Nanobody design against coenzyme PQQ synthesis protein D

The nanobody covers an exposed strand edge and the neighboring helices of coenzyme PQQ synthesis protein D from the Terrabacteria group. Its CDR3 loop runs along the strand, pairing backbone to backbone, and rests side chains on a largely hydrophobic surface with charged residues at its rim. All structures and binding effects described here are computed, and none has been tested by experiment.

Target sequence: MKIKIKEGFLLRKVAGDHVVVPVGEAGKVFHGMIRLNDTGAFLWEQCRKETTKEQVLQAMAEKYEVDESVAADDLDRFLQQLRNAEILEETNE

Starting nanobody: QVQLVESGGGMVQPGGSLRLSCAASGFLYNVSYESWVRRAPGKGPEWVSVINLRTGETSYADSVEGRFTISRDNAKNTLYLQMNSLKPEDTALYYCAREVVDKGLSIIYWGQGTQVTVSS

Computed backbone of the complex, before any changes:
Amino acid sequence: MKIKIKEGFLLRKVAGDHVVVPVGEAGKVFHGMIRLNDTGAFLWEQCRKETTKEQVLQAMAEKYEVDESVAADDLDRFLQQLRNAEILEETNE
Amino acid sequence: QVQLVESGGGMVQPGGSLRLSCAASGFLYNVSYESWVRRAPGKGPEWVSVINLRTGETSYADSVEGRFTISRDNAKNTLYLQMNSLKPEDTALYYCAREVVDKGLSIIYWGQGTQVTVSS
């Protein structure tokens, strides 16, 4: 399964906070805002271009000293929130 | 898919009362906070009231404390704002917002708003 964040969501760092701003057409369909901590911003950047859950988990393992099962659970919850907001694209073959 | 719809706005004279409602549809799992935000003409957004759904604690902006009451009906999944002793300064577009906080990610959803106009 391939995953990617939809176009039109820009990550900005403002005063130590990470904020996602919808621009263009994204602002017409997403009525809200997104805030991220440092780990959330890292996961966001991994999903900004088309990727897989396995590739993101590998990136987490290379950057953080974290147990594999904890990382997988954290990533699943992160992706589910993006899915609920309808800003995640998923492609099966 | 996630939709928040505000209602109950209208025109009222100073000293009057209104009750705003916010109904939600679509999937909203693990909502952490619900709030009311308003935008007066020519001004930026102002947080009016918030309820923490995990603790039940409520909070109000100084400008409305004692006059407004936030509450919810869990069975109907509906948020309310009771507005008493309304003033012309309360004239604004009122939005409800719901925030889901989990694992370093916070997503806030809001609706299109309901207009409240307080004038003689």
């Amino acid at each position: 399964m391939k995953i990617k964040i939809k176009e039109g969501f820009l990550l900005r760092k403002v005063a130590g906070d990470h904020v996602v701003v919808p621009v263009g057409e994204a602002g017409k369909v997403f009525h809200g805002m997104i805030r991220l901590n440092d780990t959330g911003a890292f996961l966001w950047e991994q999903c900004r271009k088309e990727t897989t859950k396995e590739q993101v988990l590998q990136a987490m393992a290379e950057k953080y000293e974290v147990d594999e099962s904890v990382a997988a659970d954290d990533l699943d919850r992160f992706l589910q929130q993006l899915r609920n907001a309808e800003i995640l694209e998923e492609t099966n073959e | 898919q996630v939709q928040l719809v505000e209602s109950g706005g209208g025109m009222v004279q100073p000293g009057g009362s209104l009750r705003l409602s916010c109904a939600a549809s679509g999937f909203l799992y693990n909502v952490s906070y619900e709030s009311w935000v308003r935008r007066a003409p020519g001004k930026g957004p102002e947080w009016v009231s918030v309820i923490n759904l995990r603790t039940g604690e409520t909070s109000y902006a100084d400008s409305v404390e004692g006059r407004f009451t936030i509450s919810r009906d869990n069975a109907k999944n509906t948020l309310y704002l009771q507005m008493n002793s309304l003033k012309p300064e309360d004239t604004a577009l009122y939005y409800c917002a719901r925030e889901v906080v989990d694992k370093g990610l916070s997503i806030i959803y809001w609706g299109q708003g309901t207009q409240v106009t307080v004038s003689s």

Residues are numbered sequentially along each chain, not by an antibody scheme. Each round mutates the current lead, which at first is the starting nanobody.

Round 1 changes K to R at position 103, in CDR3. The lysine forms a salt bridge with target D74 and lies against the like-charged target R77. The predicted interface is likely as good as that of the current lead. Arginine makes the same contacts, and binder Y29 now touches target N84. Keeping the positive charge probably preserves both the attraction and the repulsion. K103 stays.

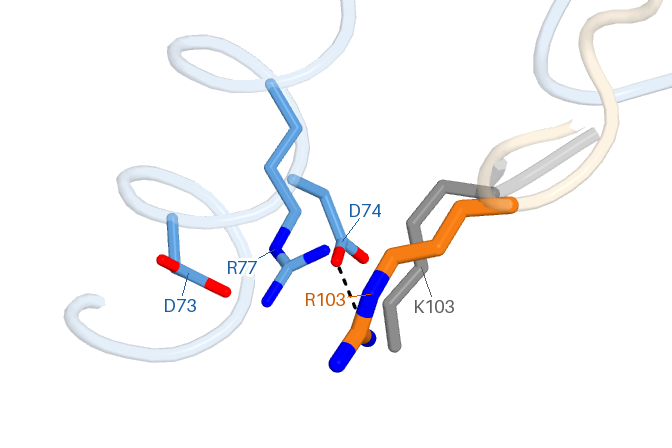
K to R at position 103 beside target D73, D74 and R77, with the old side chain gray, the new one orange and target residues blue. In every panel, a dashed line is a polar contact in that particular model; only those that persist from model to model count as bonds in the text.

Round 2 changes I to V at position 108, where the isoleucine meets target M33 through both a backbone hydrogen bond and side-chain packing. Binding holds steady, according to the model. Valine keeps the bond but loses the packing, which suggests that the backbone matters more here. I108 stays.

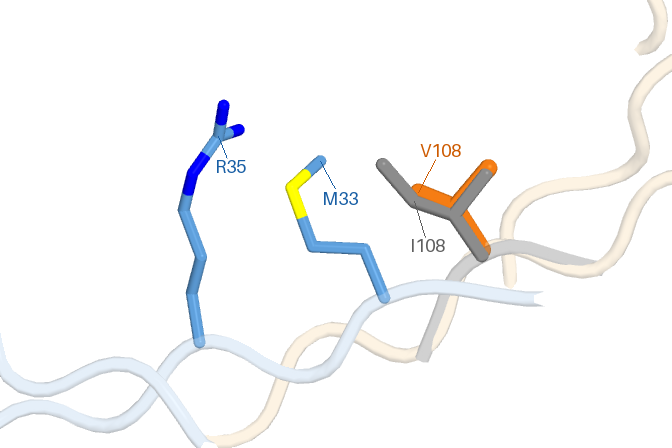
I to V at position 108, with target M33 and R35.

Round 3 changes G to Y at position 104. The glycine's only contact is a backbone hydrogen bond with target N37. The variant's predicted affinity is far higher, and it becomes the current lead. Tyrosine keeps that bond, nestles against target T39, L43, D74 and F78, and hydrogen bonds to D74. Nearby, the backbone of binder K103 gains a bond to target N37, while binder E99 loses its salt bridge to target R35 and binder D102 its backbone bond to target Q81. A side chain here probably fills vacant space and may also steady a loop that glycine leaves flexible.

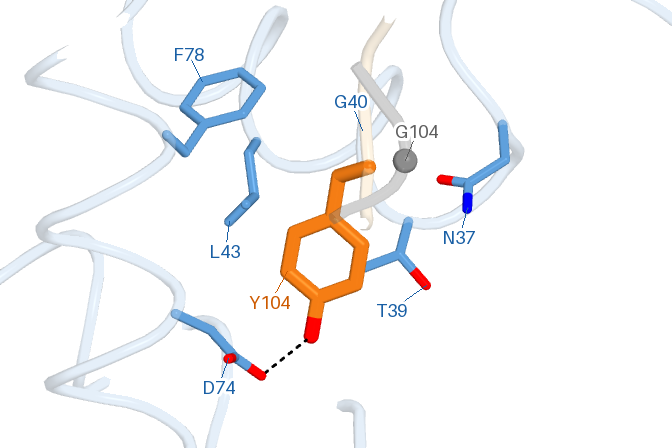
G to Y at position 104, with target N37, T39, L43, D74 and F78.

Round 4 changes I to L at position 107, which sits against target F30, I34 and Q81. The modeled interface is likely on a par with the current lead's. Leucine keeps these neighbors and reaches target A85, but binder Y109 loses its own contact with A85, so the packing seems merely redistributed. The mutation is not kept.

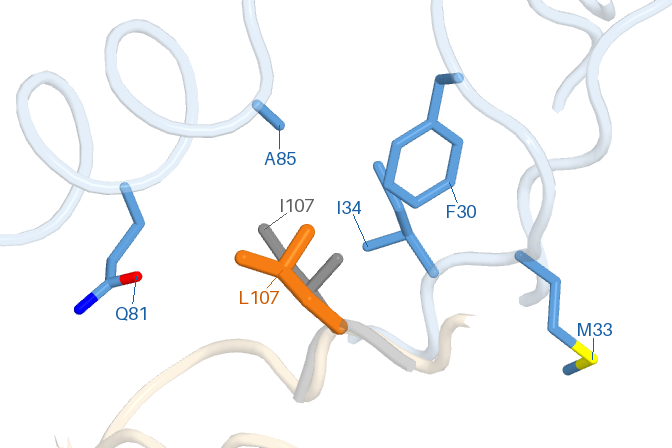
I to L at position 107, with target F30, I34, Q81 and A85.

Round 5 changes S to F at position 106, whose backbone pairs with that of target R35. Predicted binding drops, and serine stays. The pairing survives and the ring touches target M33, but binder I107 loses contact with target Q81 as binder V100 gains it. The rigid ring may disturb the way neighboring side chains settle.

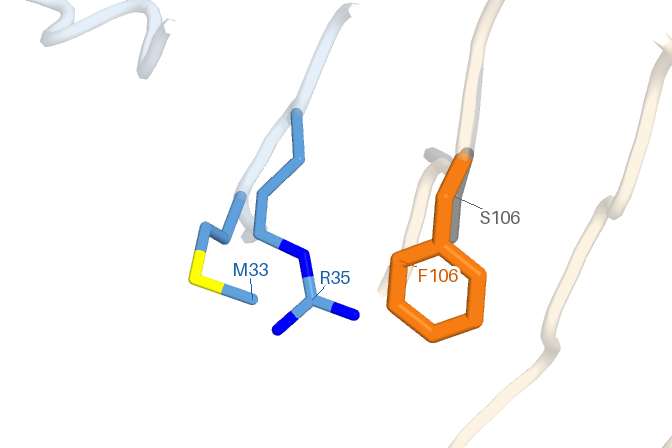
S to F at position 106, with target M33 and R35.

Round 6 changes L to V at position 105, where the leucine rests among target L36, F78 and Q81. The variant's computed affinity is similar to the current lead's. Valine reaches the same residues and adds a backbone hydrogen bond to Q81, while binder I108 loses its packing with target M33. A smaller aliphatic group appears sufficient for this patch, but L105 stays.

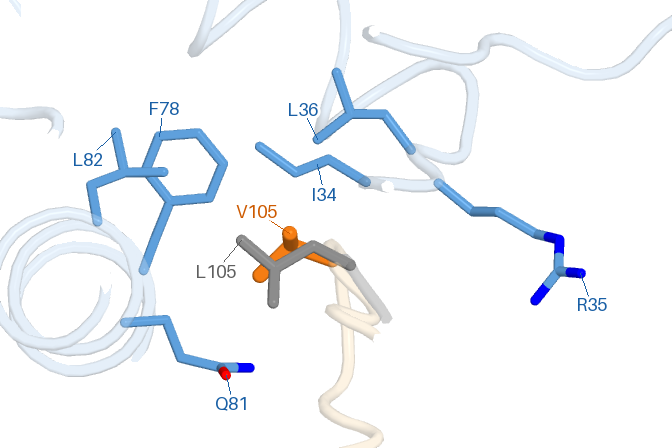
L to V at position 105, with target L36, F78 and Q81.

Round 7 changes S to V at position 106, returning to the serine paired with target R35. The predicted interface likely matches the current lead's. Valine makes the same backbone bond and nothing more, so the serine hydroxyl seems dispensable. The lead is unchanged.

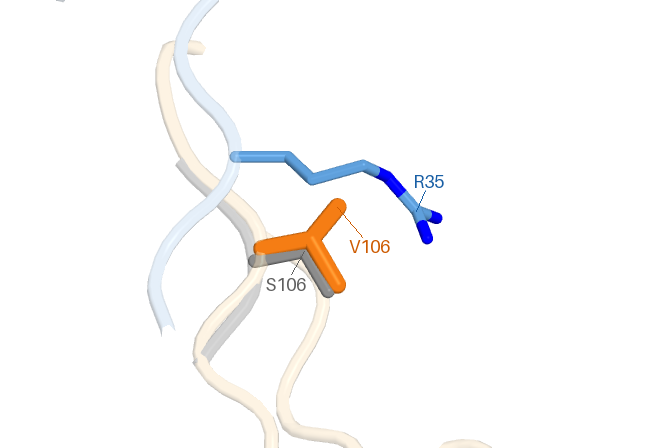
S to V at position 106, with target R35.

Round 8 changes D to S at position 102, where the aspartate forms a salt bridge with target R77. In the model, binding stays level. Serine gives up the bridge and hydrogen bonds to target Q81. The new bond may compensate, or the bridge may be worth little, as is common for charge pairs exposed to water. D102 stays.

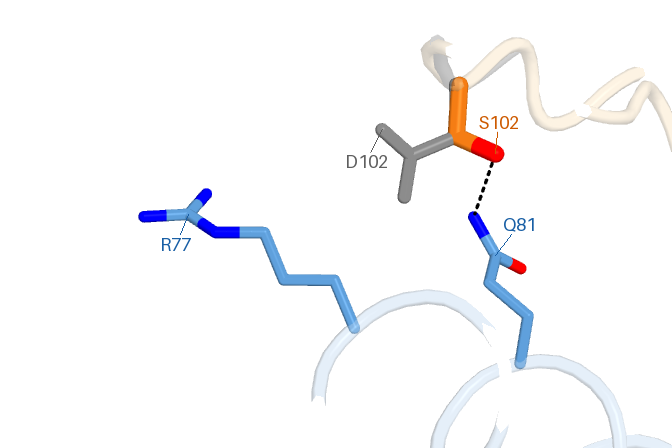
D to S at position 102, with target R77 and Q81.

Round 9 changes V to S at position 100, which only grazes target Q81. The variant's predicted affinity is lower, so valine stays. Serine hydrogen bonds to Q81, while binder Q1 loses its backbone bond to target E86. The new bond may not repay the cost of taking polar groups out of water, or a hydrophobic residue here may help support the loop.

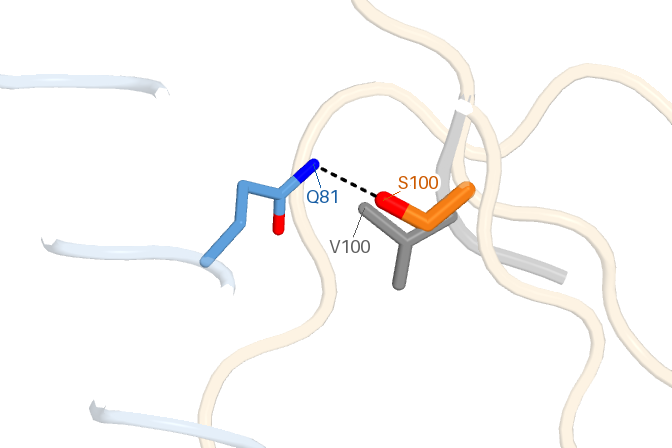
V to S at position 100, with target Q81.

Round 10 changes I to P at position 108, which pairs with and leans on target M33. The computed interface is likely far worse than the current lead's, and the mutation is discarded. The nanobody shifts, leaving proline against target G32 with no bond to M33. Binder W110 loses its backbone pairing with target H31 and its contact with G32, and binder Y109 comes away from target F30. Proline has no amide hydrogen and fits strands poorly, which probably unfastens this end of the pairing.

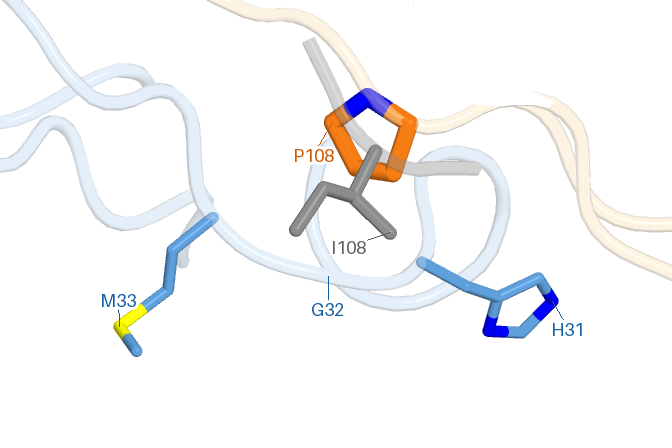
I to P at position 108, with target H31, G32 and M33.

Round 11 changes Y to M at position 104. The tyrosine contacts target T39, L43, D74 and F78, with hydrogen bonds to D74 and the backbone of target N37. Modeled binding holds steady. Methionine retains all but the L43 contact and the hydrogen bond to D74, suggesting that neither ring nor hydroxyl is essential. Y104 stays.

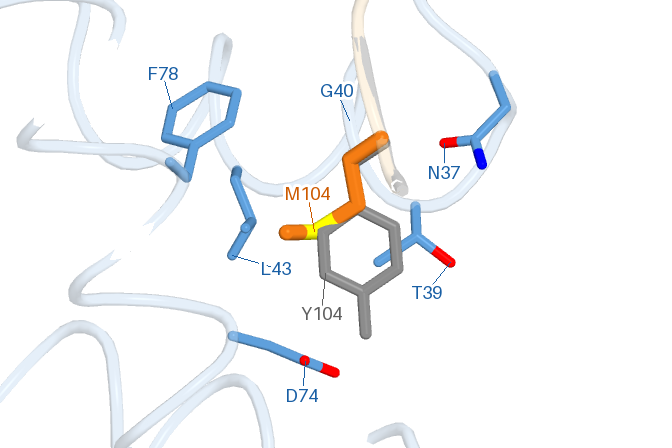
Y to M at position 104, with target N37, T39, L43, D74 and F78.

Round 12 changes S to R at position 106, again at the backbone partner of target R35. The variant's expected affinity is similar to the current lead's. Arginine keeps the backbone bond and adds no contact of its own. It can probably bend away toward solvent, so the trouble with phenylalanine looks more like shape than size. S106 stays.

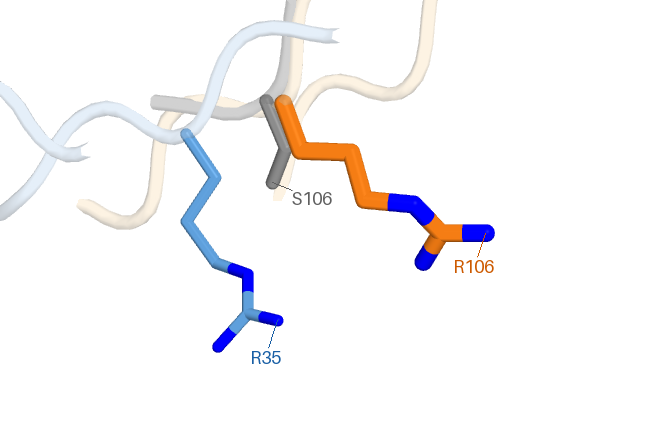
S to R at position 106, with target R35.

Round 13 changes Y to F at position 109, whose ring lies against target F30 and A85. The predicted interface is likely equal to the current lead's. Phenylalanine keeps both contacts, implying that the hydroxyl adds little on this nonpolar surface. Y109 stays.

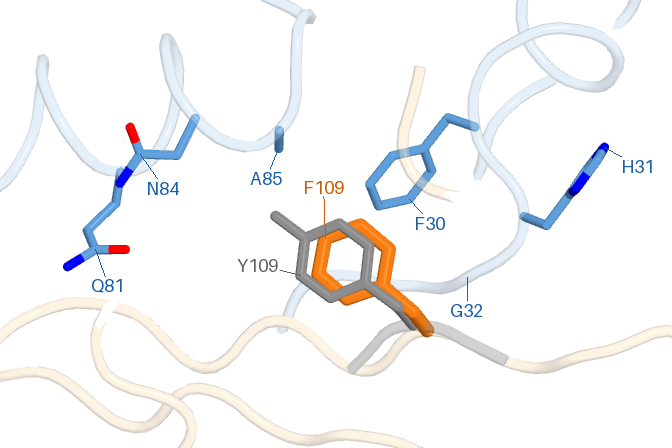
Y to F at position 109, with target F30, N84 and A85.

Round 14 changes L to P at position 105, the leucine set against target L36, F78 and Q81. Binding falls steeply in the model, and leucine stays. The variant cannot be placed reliably on the target, so there are no contacts to interpret. Proline plausibly distorts the backbone between binder positions 104 and 106, both of which pair with the target.

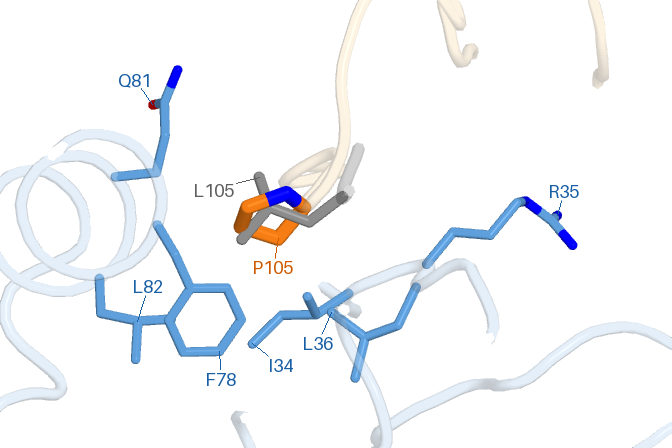
L to P at position 105, with target L36, F78 and Q81.

Round 15 changes Y to T at position 104, where the tyrosine spans target T39, L43, D74 and F78. The variant's predicted affinity is about that of the current lead. Threonine keeps only the T39 contact and the backbone bond to target N37. The advantage over glycine may therefore come from what tyrosine, methionine and threonine share: contact with T39 and a less flexible backbone. Y104 stays.

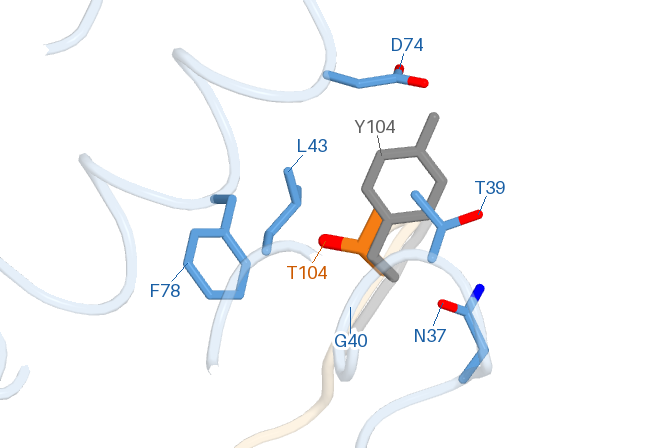
Y to T at position 104, with target N37, T39, L43, D74 and F78.

Round 16 changes V to L at position 100, at the edge of contact with target Q81. The modeled interface is likely no better or worse than the current lead's. Leucine also just brushes Q81, and binder Y109 loses touch with target A85. Set beside the serine result, this suggests that hydrophobic character matters more here than exact size. V100 stays.

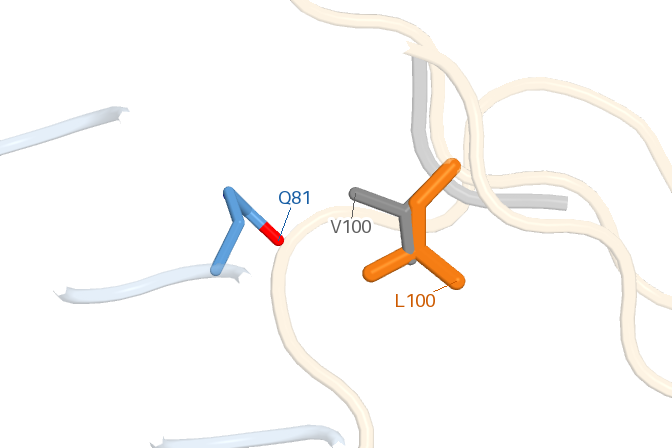
V to L at position 100, with target Q81.

Round 17 changes I to V at position 107, where the isoleucine touches target F30, I34 and Q81. Binding rises, according to the model, and the variant becomes the current lead. Valine keeps F30 and I34 but lets go of Q81, and binder W110 gains a further backbone hydrogen bond to target H31. Being smaller than isoleucine or leucine, valine may let the paired strands sit more snugly.

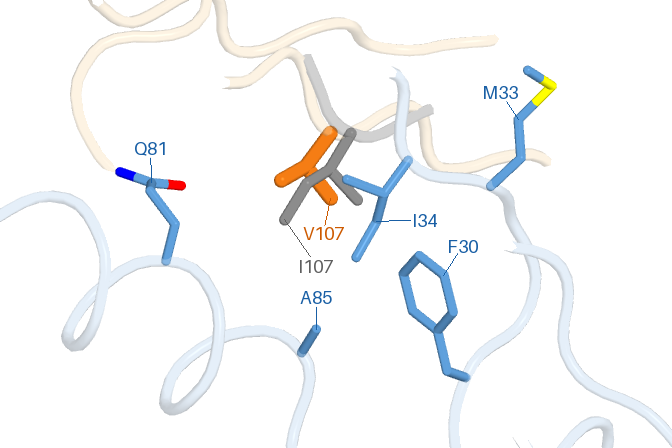
I to V at position 107, with target F30, I34, Q81 and A85.

The best design overall carries G to Y at position 104 and I to V at position 107. It is predicted to bind far better than the starting nanobody, and its interface is modeled with confidence.

Final nanobody: QVQLVESGGGMVQPGGSLRLSCAASGFLYNVSYESWVRRAPGKGPEWVSVINLRTGETSYADSVEGRFTISRDNAKNTLYLQMNSLKPEDTALYYCAREVVDKYLSVIYWGQGTQVTVSS

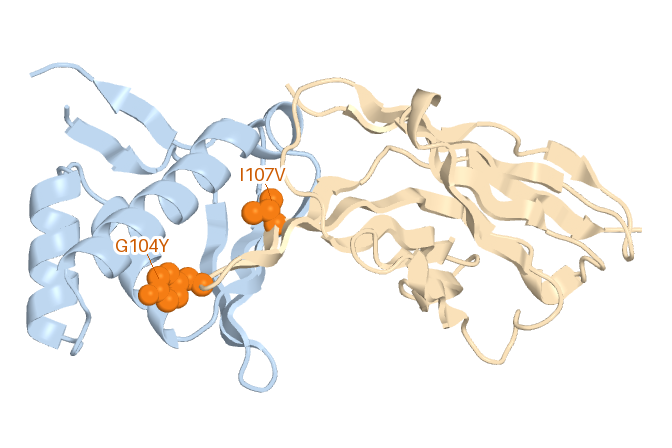
The final complex, with the target pale blue, the binder pale orange and the mutated side chains Y104 and V107 as orange spheres.

Against this target, the predictions favor a binder that keeps its backbone pairing intact, with binder positions 104, 106, 108 and 110 bonded to target N37, R35, M33 and H31 respectively. They favor a side chain at 104 that reaches target T39, and tyrosine, methionine and threonine serve about equally. Position 105 suits leucine or valine against target L36 and F78, while 107 does best with valine against target F30 and I34. Isoleucine or valine fits at 108, tyrosine or phenylalanine at 109, and valine or leucine at 100. Position 106 accepts serine, valine or arginine. At the rim, lysine or arginine at 103 pairs with target D74, and the salt bridge from 102 is replaceable. Binder W110 covers target H31 to M33, though no round tests a substitute. The predictions argue most strongly against proline at 105 or 108 and glycine at 104, and also against phenylalanine at 106 and serine at 100.